# Reading a minibinder interface, edit by edit

A tyrosine on a loop of the target, a cytoplasmic protein from the Ustilaginaceae fungi, meets two helices of a 63-residue, three-helix minibinder. Every structure and binding effect here is computed rather than measured, and may be mistaken.

Target sequence: MESSSSSLAPTTQRSLKPALKPSKPKSSSTSSSKFPYDLPYAHLDLRTHPHLYRTGVGEQGVLMVQPYKSELVPHWRFKTPSIATSSSSKLHSIFQTYLDEGDFVGADMARKFIQMGYTRARRYANHKGGKKYVYDDESGPKGKGSKRTEIKRLERQDQDPDKVEAARIFKQVLDEKVWTNSEYVRLREEHQEWVKGQPVLTEDCEEVKRALLKDAEKERVVRKW

Starting binder: MGKYFERFVEISDKGYDDPSDFEREAKDIIKKTDDPEELERILRAYERVVKAFAELEKLEKEN

Predicted starting complex, target first:
Amino acid sequence: MESSSSSLAPTTQRSLKPALKPSKPKSSSTSSSKFPYDLPYAHLDLRTHPHLYRTGVGEQGVLMVQPYKSELVPHWRFKTPSIATSSSSKLHSIFQTYLDEGDFVGADMARKFIQMGYTRARRYANHKGGKKYVYDDESGPKGKGSKRTEIKRLERQDQDPDKVEAARIFKQVLDEKVWTNSEYVRLREEHQEWVKGQPVLTEDCEEVKRALLKDAEKERVVRKW
Amino acid sequence: MGKYFERFVEISDKGYDDPSDFEREAKDIIKKTDDPEELERILRAYERVVKAFAELEKLEKEN
Repeated sequence: MESSSSSLAPTTQRSLKPALKPSKPKSSSTSSSKFPYDLPYAHLDLRTHPHLYRTGVGEQGVLMVQPYKSELVPHWRFKTPSIATSSSSKLHSIFQTYLDEGDFVGADMARKFIQMGYTRARRYANHKGGKKYVYDDESGPKGKGSKRTEIKRLERQDQDPDKVEAARIFKQVLDEKVWTNSEYVRLREEHQEWVKGQPVLTEDCEEVKRALLKDAEKERVVRKW
Repeated sequence: MGKYFERFVEISDKGYDDPSDFEREAKDIIKKTDDPEELERILRAYERVVKAFAELEKLEKEN
């Protein structure tokens, strides 16, 4: 812990040599993928504390992790094909800049924004107004069950062609320029392995402890349930 | 990490797809969590997730 030669992650070049991993129990095939939603992201700088970052699944945390969310969200738009082209190209440029700077967390966040461009454009292509579900309003004592019904996807000829094309544009960048970037893929694997030994629990991480105290001072009473 | 917090993480993953379903499941988890420290973690996570989904909805309508 103290000599932490593998300390600040990939500090020097993100490619720390994997040390001996004694019988590390962390049974966690799942733990390295779980996104820690309870971290006080508003008071954490994950550029300087990359050990707190978990890649998670899909675009988990894309609107939480700072400073990257604030740096990336202004460039995320998908309303038309022209806009999707500009947005995906800019997000990919930022992705590459992060990689060139050795900032894996930033690069993975940029990937998540590109992926969100795809998934949200597909949602709007498949469903009018992006609405995928309706709920049964019967919530009274006897009805009790909220039943979710998926609204049938629009047939291809009824889908908004702008959203179809916007989704294709984001998907193309994601598949052809992000997941095929061998440096990114290797850094992602290295980060995922590295964080298995890096707990995010408050008692083990001073940065989180400090941020939680600031978070608590600002919002003491938040429950409305 | 408690069991209820882990379940909360799992349902948060579904929130991008269906925020209303997330809110219902989250309420159930909150009511069942009796460990005060675990509950505090869940309430913090809930606040953050709900804010993120509200921001996503706003971004989608503006973009």

That tyrosine is target Y37. Each variant edits the incumbent, the best binder so far, and is compared with it. Residues belong to the binder unless marked as the target's.

## Across the three helices

Could Y16G boost predicted affinity? No, it likely stays level, and the starting design remains the incumbent. Y16, on helix 1, lies against target E59 and hydrogen-bonds to its backbone. Glycine gives this up and only grazes target R120 and R123, so the ring seems dispensable.

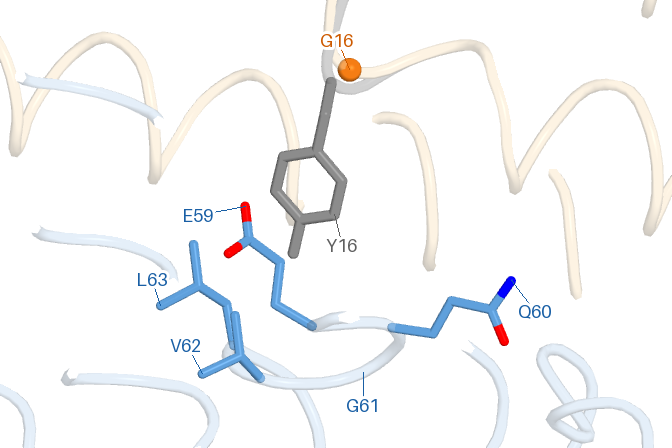
Y16G beside target residues E59 to L63, with the old side chain gray, the new one orange and the target's residues blue. Dashes in these pictures mark polar contacts in a single prediction; only those that persist from model to model count as bonds in the text.

Would one expect R24T with K27M to lower predicted affinity? Yes, this variant is predicted to bind less well than the incumbent. On helix 2, T24 just brushes target R148, while M27 lacks the lysine's contact with target W225. The binder shifts and D17 loses target Y133, but neither edit can be singled out.

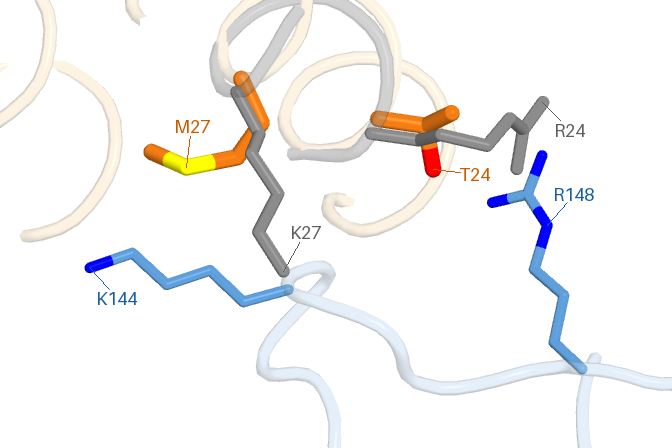
R24T and K27M near target K144 and R148, with the old binder laid onto the new pose.

Plainly put, is L43D predicted to help or harm binding? It harms. This helix 3 leucine rests against target R223, and aspartate forms a salt bridge there instead. An exposed ion pair may not repay the loss of nonpolar surface, and V49 also leaves target M64.

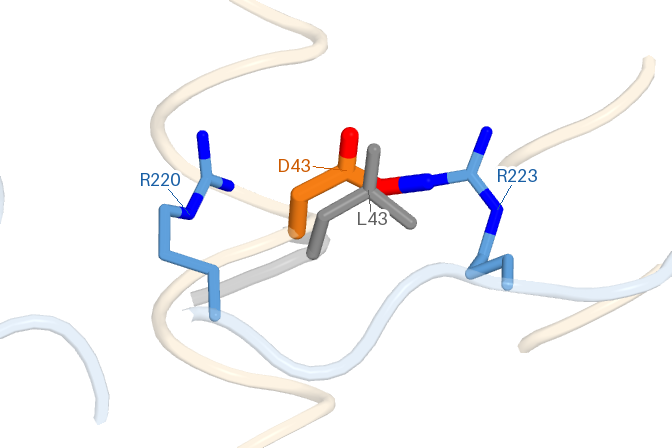
L43D with target R220 and R223.

Do V9L, Y16K, I30F and L56W together leave predicted binding unchanged? No, it falls sharply. L9 keeps target Y37 but loses target K34, and F30 still touches target W225. K16 pairs with target E59 but sits near the like charge of target R120, while W56 extends from target L63 to target M116 and R120. Repulsion or crowding may explain why D17 loses its bonds to target K132 and Y133.

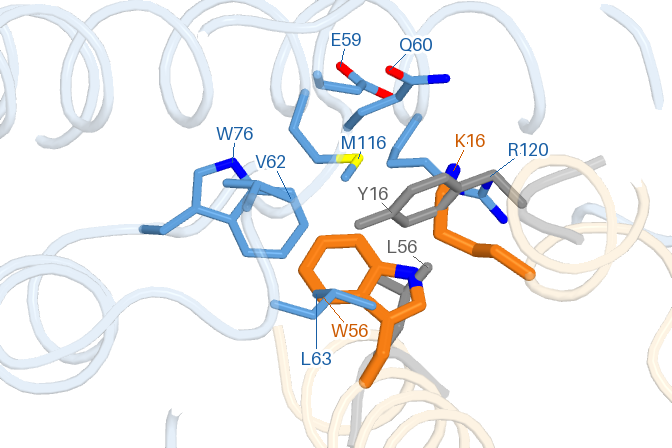
Y16K and L56W among target E59, L63, M116 and R120.

Hypothetically, would V9P with L56F make predicted binding worse or better? Far worse, with no reliable pose to inspect. In the incumbent, V9 touches target K34 and Y37, and L56 touches target L63. Proline could disrupt helix 1 and phenylalanine could crowd helix 3, but both explanations are guesses.

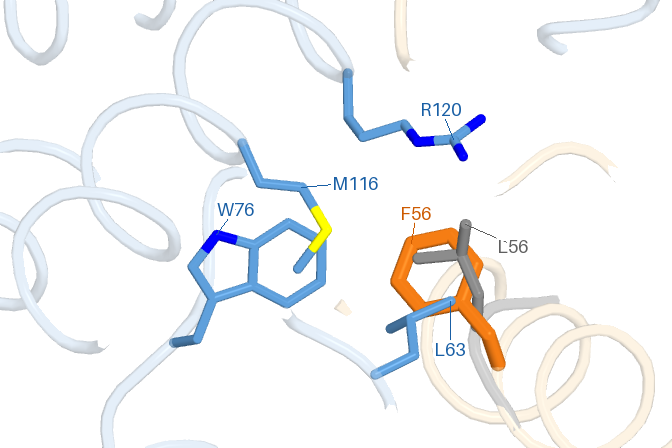
L56F with target L63, W76, M116 and R120.

## The target's Y37 loop and its surroundings

Could A45G raise predicted affinity? Yes, it likely does, and this variant becomes the incumbent. The helix 3 alanine presses against target Y37 and D38, whereas glycine only skims them. Removing the methyl group may let the helix settle against the loop, as R48 now reaches target D38.

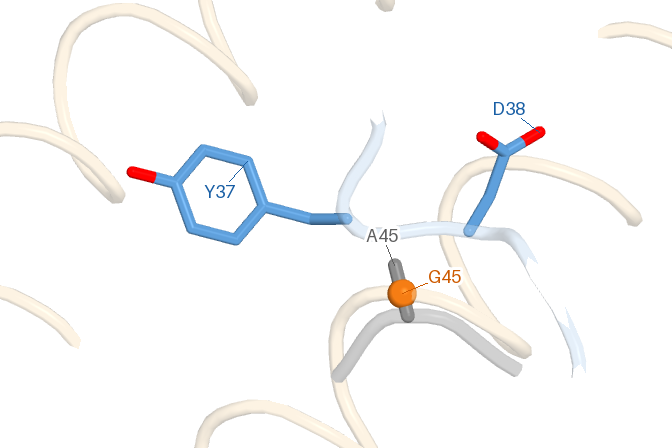
A45G facing target Y37 and D38.

Should we expect Y16W, S20E, G45I and V49L together to bind less well than the incumbent? Yes, the predicted binding is weaker. W16 spreads along target Q60 to M64, and E20 trades contact with target P141 for a glancing one with target Y135. I45 refills the space beside target Y37 and D38, while L49 keeps the valine's partners, target Y37 and M64. F5 and V9 each lose a contact, suggesting that the added bulk displaces helix 1.

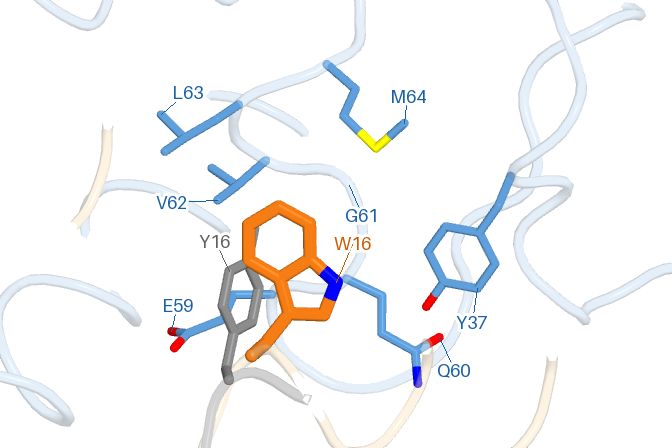
Y16W with target Y37 and E59 to M64.

Is the combination of R24Y, R44K, V49E and K58S predicted to help or harm? It harms greatly, and the binder cannot be placed with confidence. In the incumbent, R24 hardly reaches the target, K58 has no lasting partner, and R44 pairs with target D38. V49E is a plausible suspect, since it puts a charge where valine meets nonpolar target Y37 and M64.

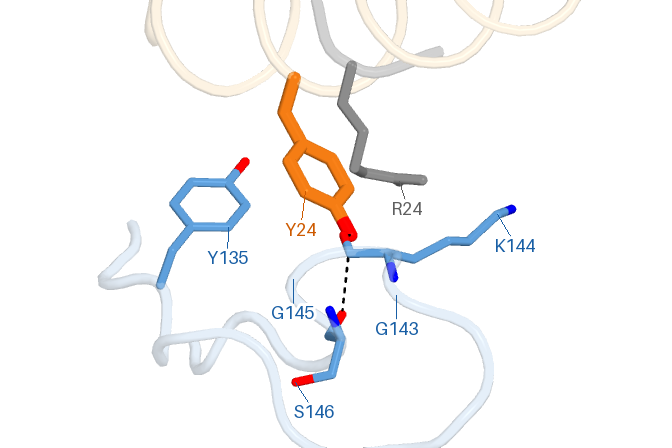
R24Y near target Y135 and G143 to S146.

## The end of helix 3 and other polar contacts

Do Y16G, S20K, E47S and E60D leave predicted binding unchanged? No, it goes up, and all four carry forward into a new incumbent. G16 again sheds the ring's contacts, K20 lies against target Y135 in place of target P141, and position 47 still has no regular partner. D60 keeps the glutamate's salt bridge to target R120 and hydrogen bond to target Y124, perhaps more snugly with its shorter side chain. Y16G alone was neutral earlier, so the gain probably involves the others.

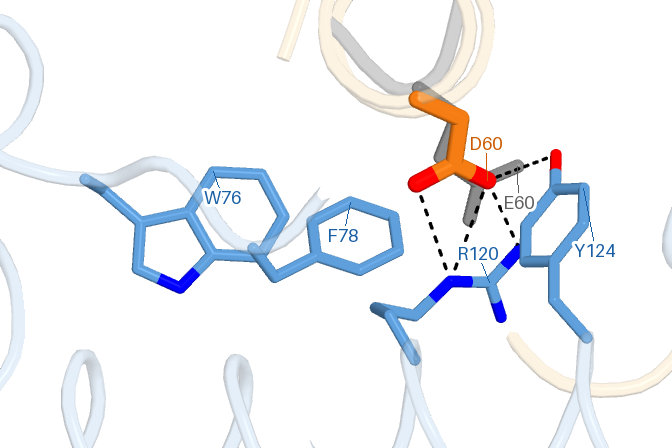
E60D with target W76, F78, R120 and Y124.

Would K27Y, R41H, R44Y and N63L make predicted binding worse or better? Much worse. Position 27 stays out of contact. H41 reduces a salt bridge with target D38 to a hydrogen bond, although Y44 adds contacts with target D38, P40 and D215. At the binder's tip, L63 still touches target W76 and R77 but lacks the asparagine's hydrogen bonds to the target backbone. The lost polar links may outweigh the extra packing.

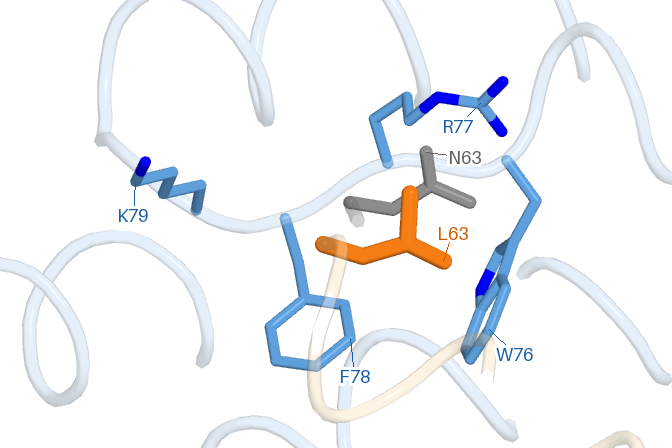
N63L beside target W76, R77, F78 and K79.

Could F5L with L59F strengthen predicted binding? No, it likely weakens it greatly. On helix 1, L5 loses the phenylalanine's contact with target D38. On helix 3, L59 nestles among target L63, V73 and W76, but F59 reaches only the last two. N63 also loses target W76, so the rigid ring may fit this patch poorly.

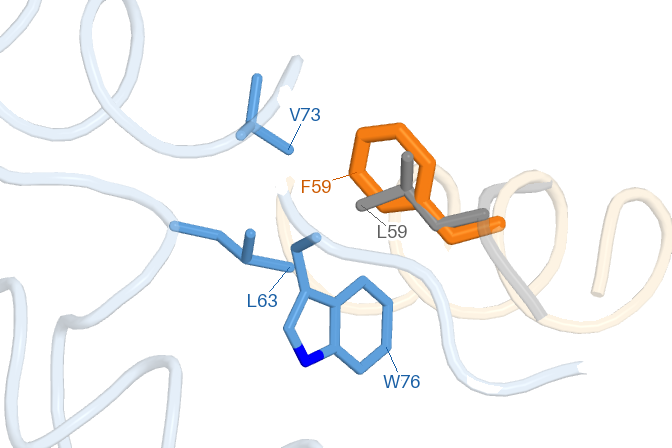
L59F against target L63, V73 and W76.

Would one anticipate poorer predicted binding from D18N, R24Y, S47E and L56M? Yes, poorer binding is predicted. Y24 gains target K142, E47 gains target V221, and M56 adds target L63 and M116. In the loop after helix 1, however, N18 loses the aspartate's salt bridge to target R148 and hydrogen bond to target Y135, bonding to target Y133 instead. The missing charge may be the main cost.

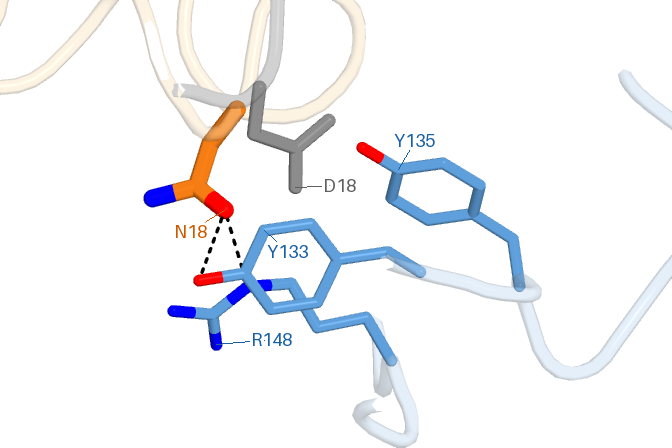
D18N with target Y133, Y135 and R148.

Does the prediction have K20Q with E55K helping or harming? Harming, by a wide margin. Q20 keeps the contact with target Y135. On helix 3, K55 still touches target L63, but replaces a salt bridge to target K69 with two neighboring positive charges. That repulsion is the likelier cause, though the edits are not tested apart.

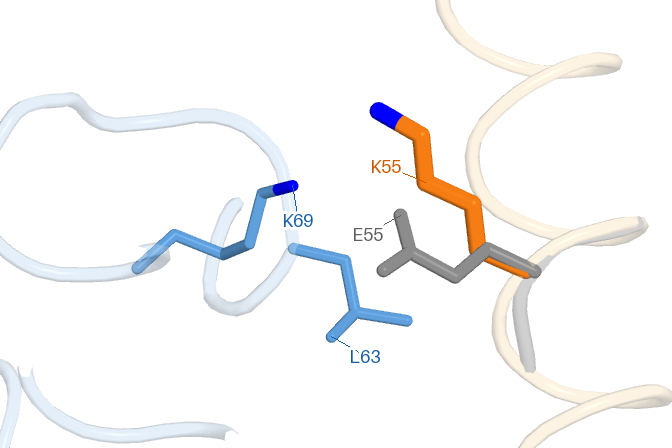
E55K with target L63 and K69.

## Along the helix surfaces

Does E37K with K51E leave predicted binding unchanged? No, it improves, and this variant takes over as incumbent. Neither helix 3 position has a persistent target contact before or after. Elsewhere, D13 gains a salt bridge to target K34 and R48 meets target M64, while N63 loses target W76. The effect appears indirect, and the contacts do not reveal its cause.

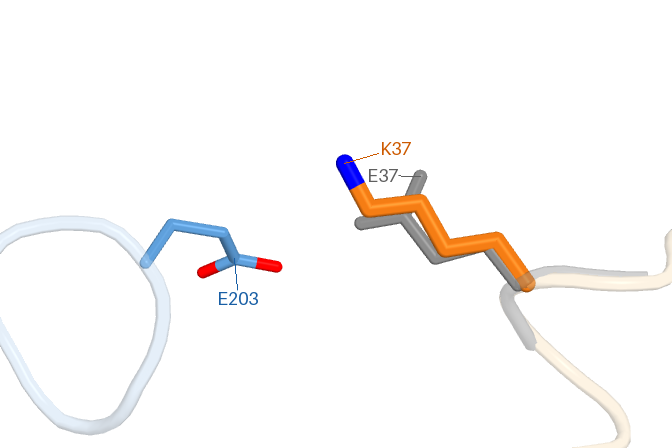
E37K with target E203.

Hypothetically, would F5Y with F8L bind worse or better? Worse, as modelled. Y5 adds a hydrogen bond to target D38, while L8 loses the phenylalanine's light touch on target Y37. D13 also loses its salt bridge to target K34, hinting that helix 1 sits less well despite the new bond.

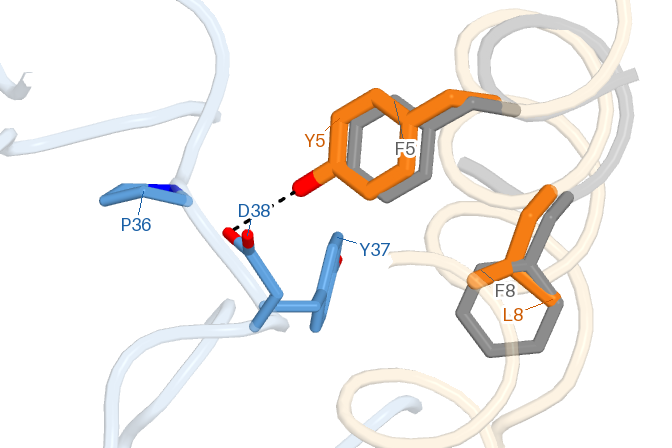
F5Y and F8L near target P36, Y37 and D38.

Could P19A boost predicted affinity? No, it likely lowers it. Neither residue holds a contact with the target, yet the pose shifts: D17 and D18 find new partners, while F5, S12 and D13 lose contacts with the target's Y37 loop. Proline at the start of helix 2 may stiffen the turn that positions these residues.

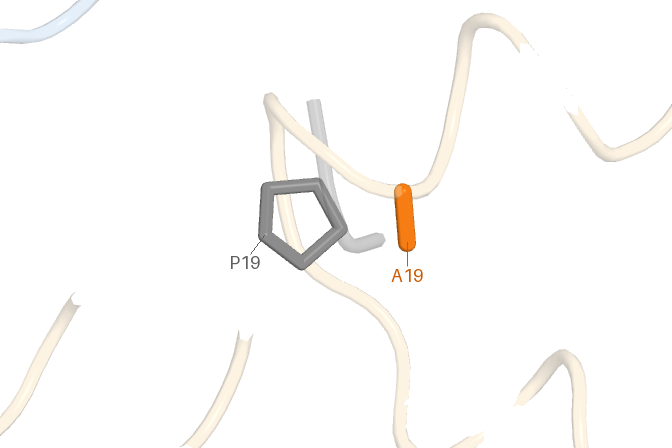
P19A, with no target residue close enough to be drawn.

Should we expect R44M with L59W to bind less well? Yes, the predicted binding is far weaker, and no dependable pose emerges. Methionine cannot reproduce R44's salt bridge to target D38, and tryptophan may be too large for the leucine's place among target L63, V73 and W76. Either edit could be responsible.

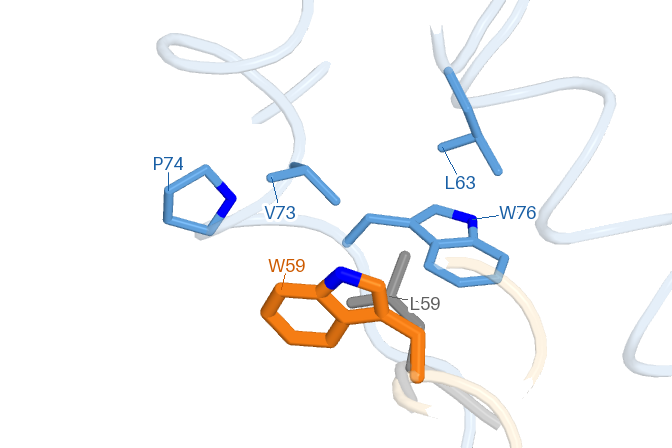
L59W with target L63, V73, P74 and W76.

## What this target wants

The best design overall carries Y16G, S20K, E37K, A45G, E47S, K51E and E60D. It is predicted to bind far better than the start, with a confidently modelled interface.

Final binder: MGKYFERFVEISDKGGDDPKDFEREAKDIIKKTDDPKELERILRGYSRVVEAFAELEKLDKEN

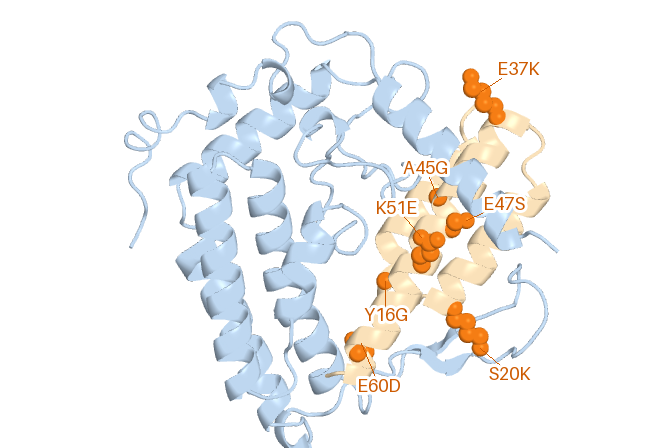
The whole final complex, with the target pale blue, the binder pale orange and side chains that differ from the start as orange spheres.

The predictions favor acidic side chains facing the target's basic ones: D13 at target K34, D17 at target R123 and K132, D18 and D21 at target R148, E55 at target K69, and D60 at target R120. Basic residues answer the target's acids, with R41 and R44 at target D38 and R48 at target D215. At the tip, N63 hydrogen-bonds to the target backbone.

They also favor modest nonpolar side chains: V9 and V49 at target Y37, and L56 and L59 around target L63. F5 rests against target D38, glycine suits position 45, and position 16 needs no side chain. Proline at 19 and leucine at 43 are worth keeping.

The predictions discourage aromatic bulk at 56 or 59, charge at 49, a positive residue at 55, and removing the charge at 18. Those warnings rest on combined edits and are less certain, but they share a lesson: an added contact seems to be of little use if it disturbs the fit around it.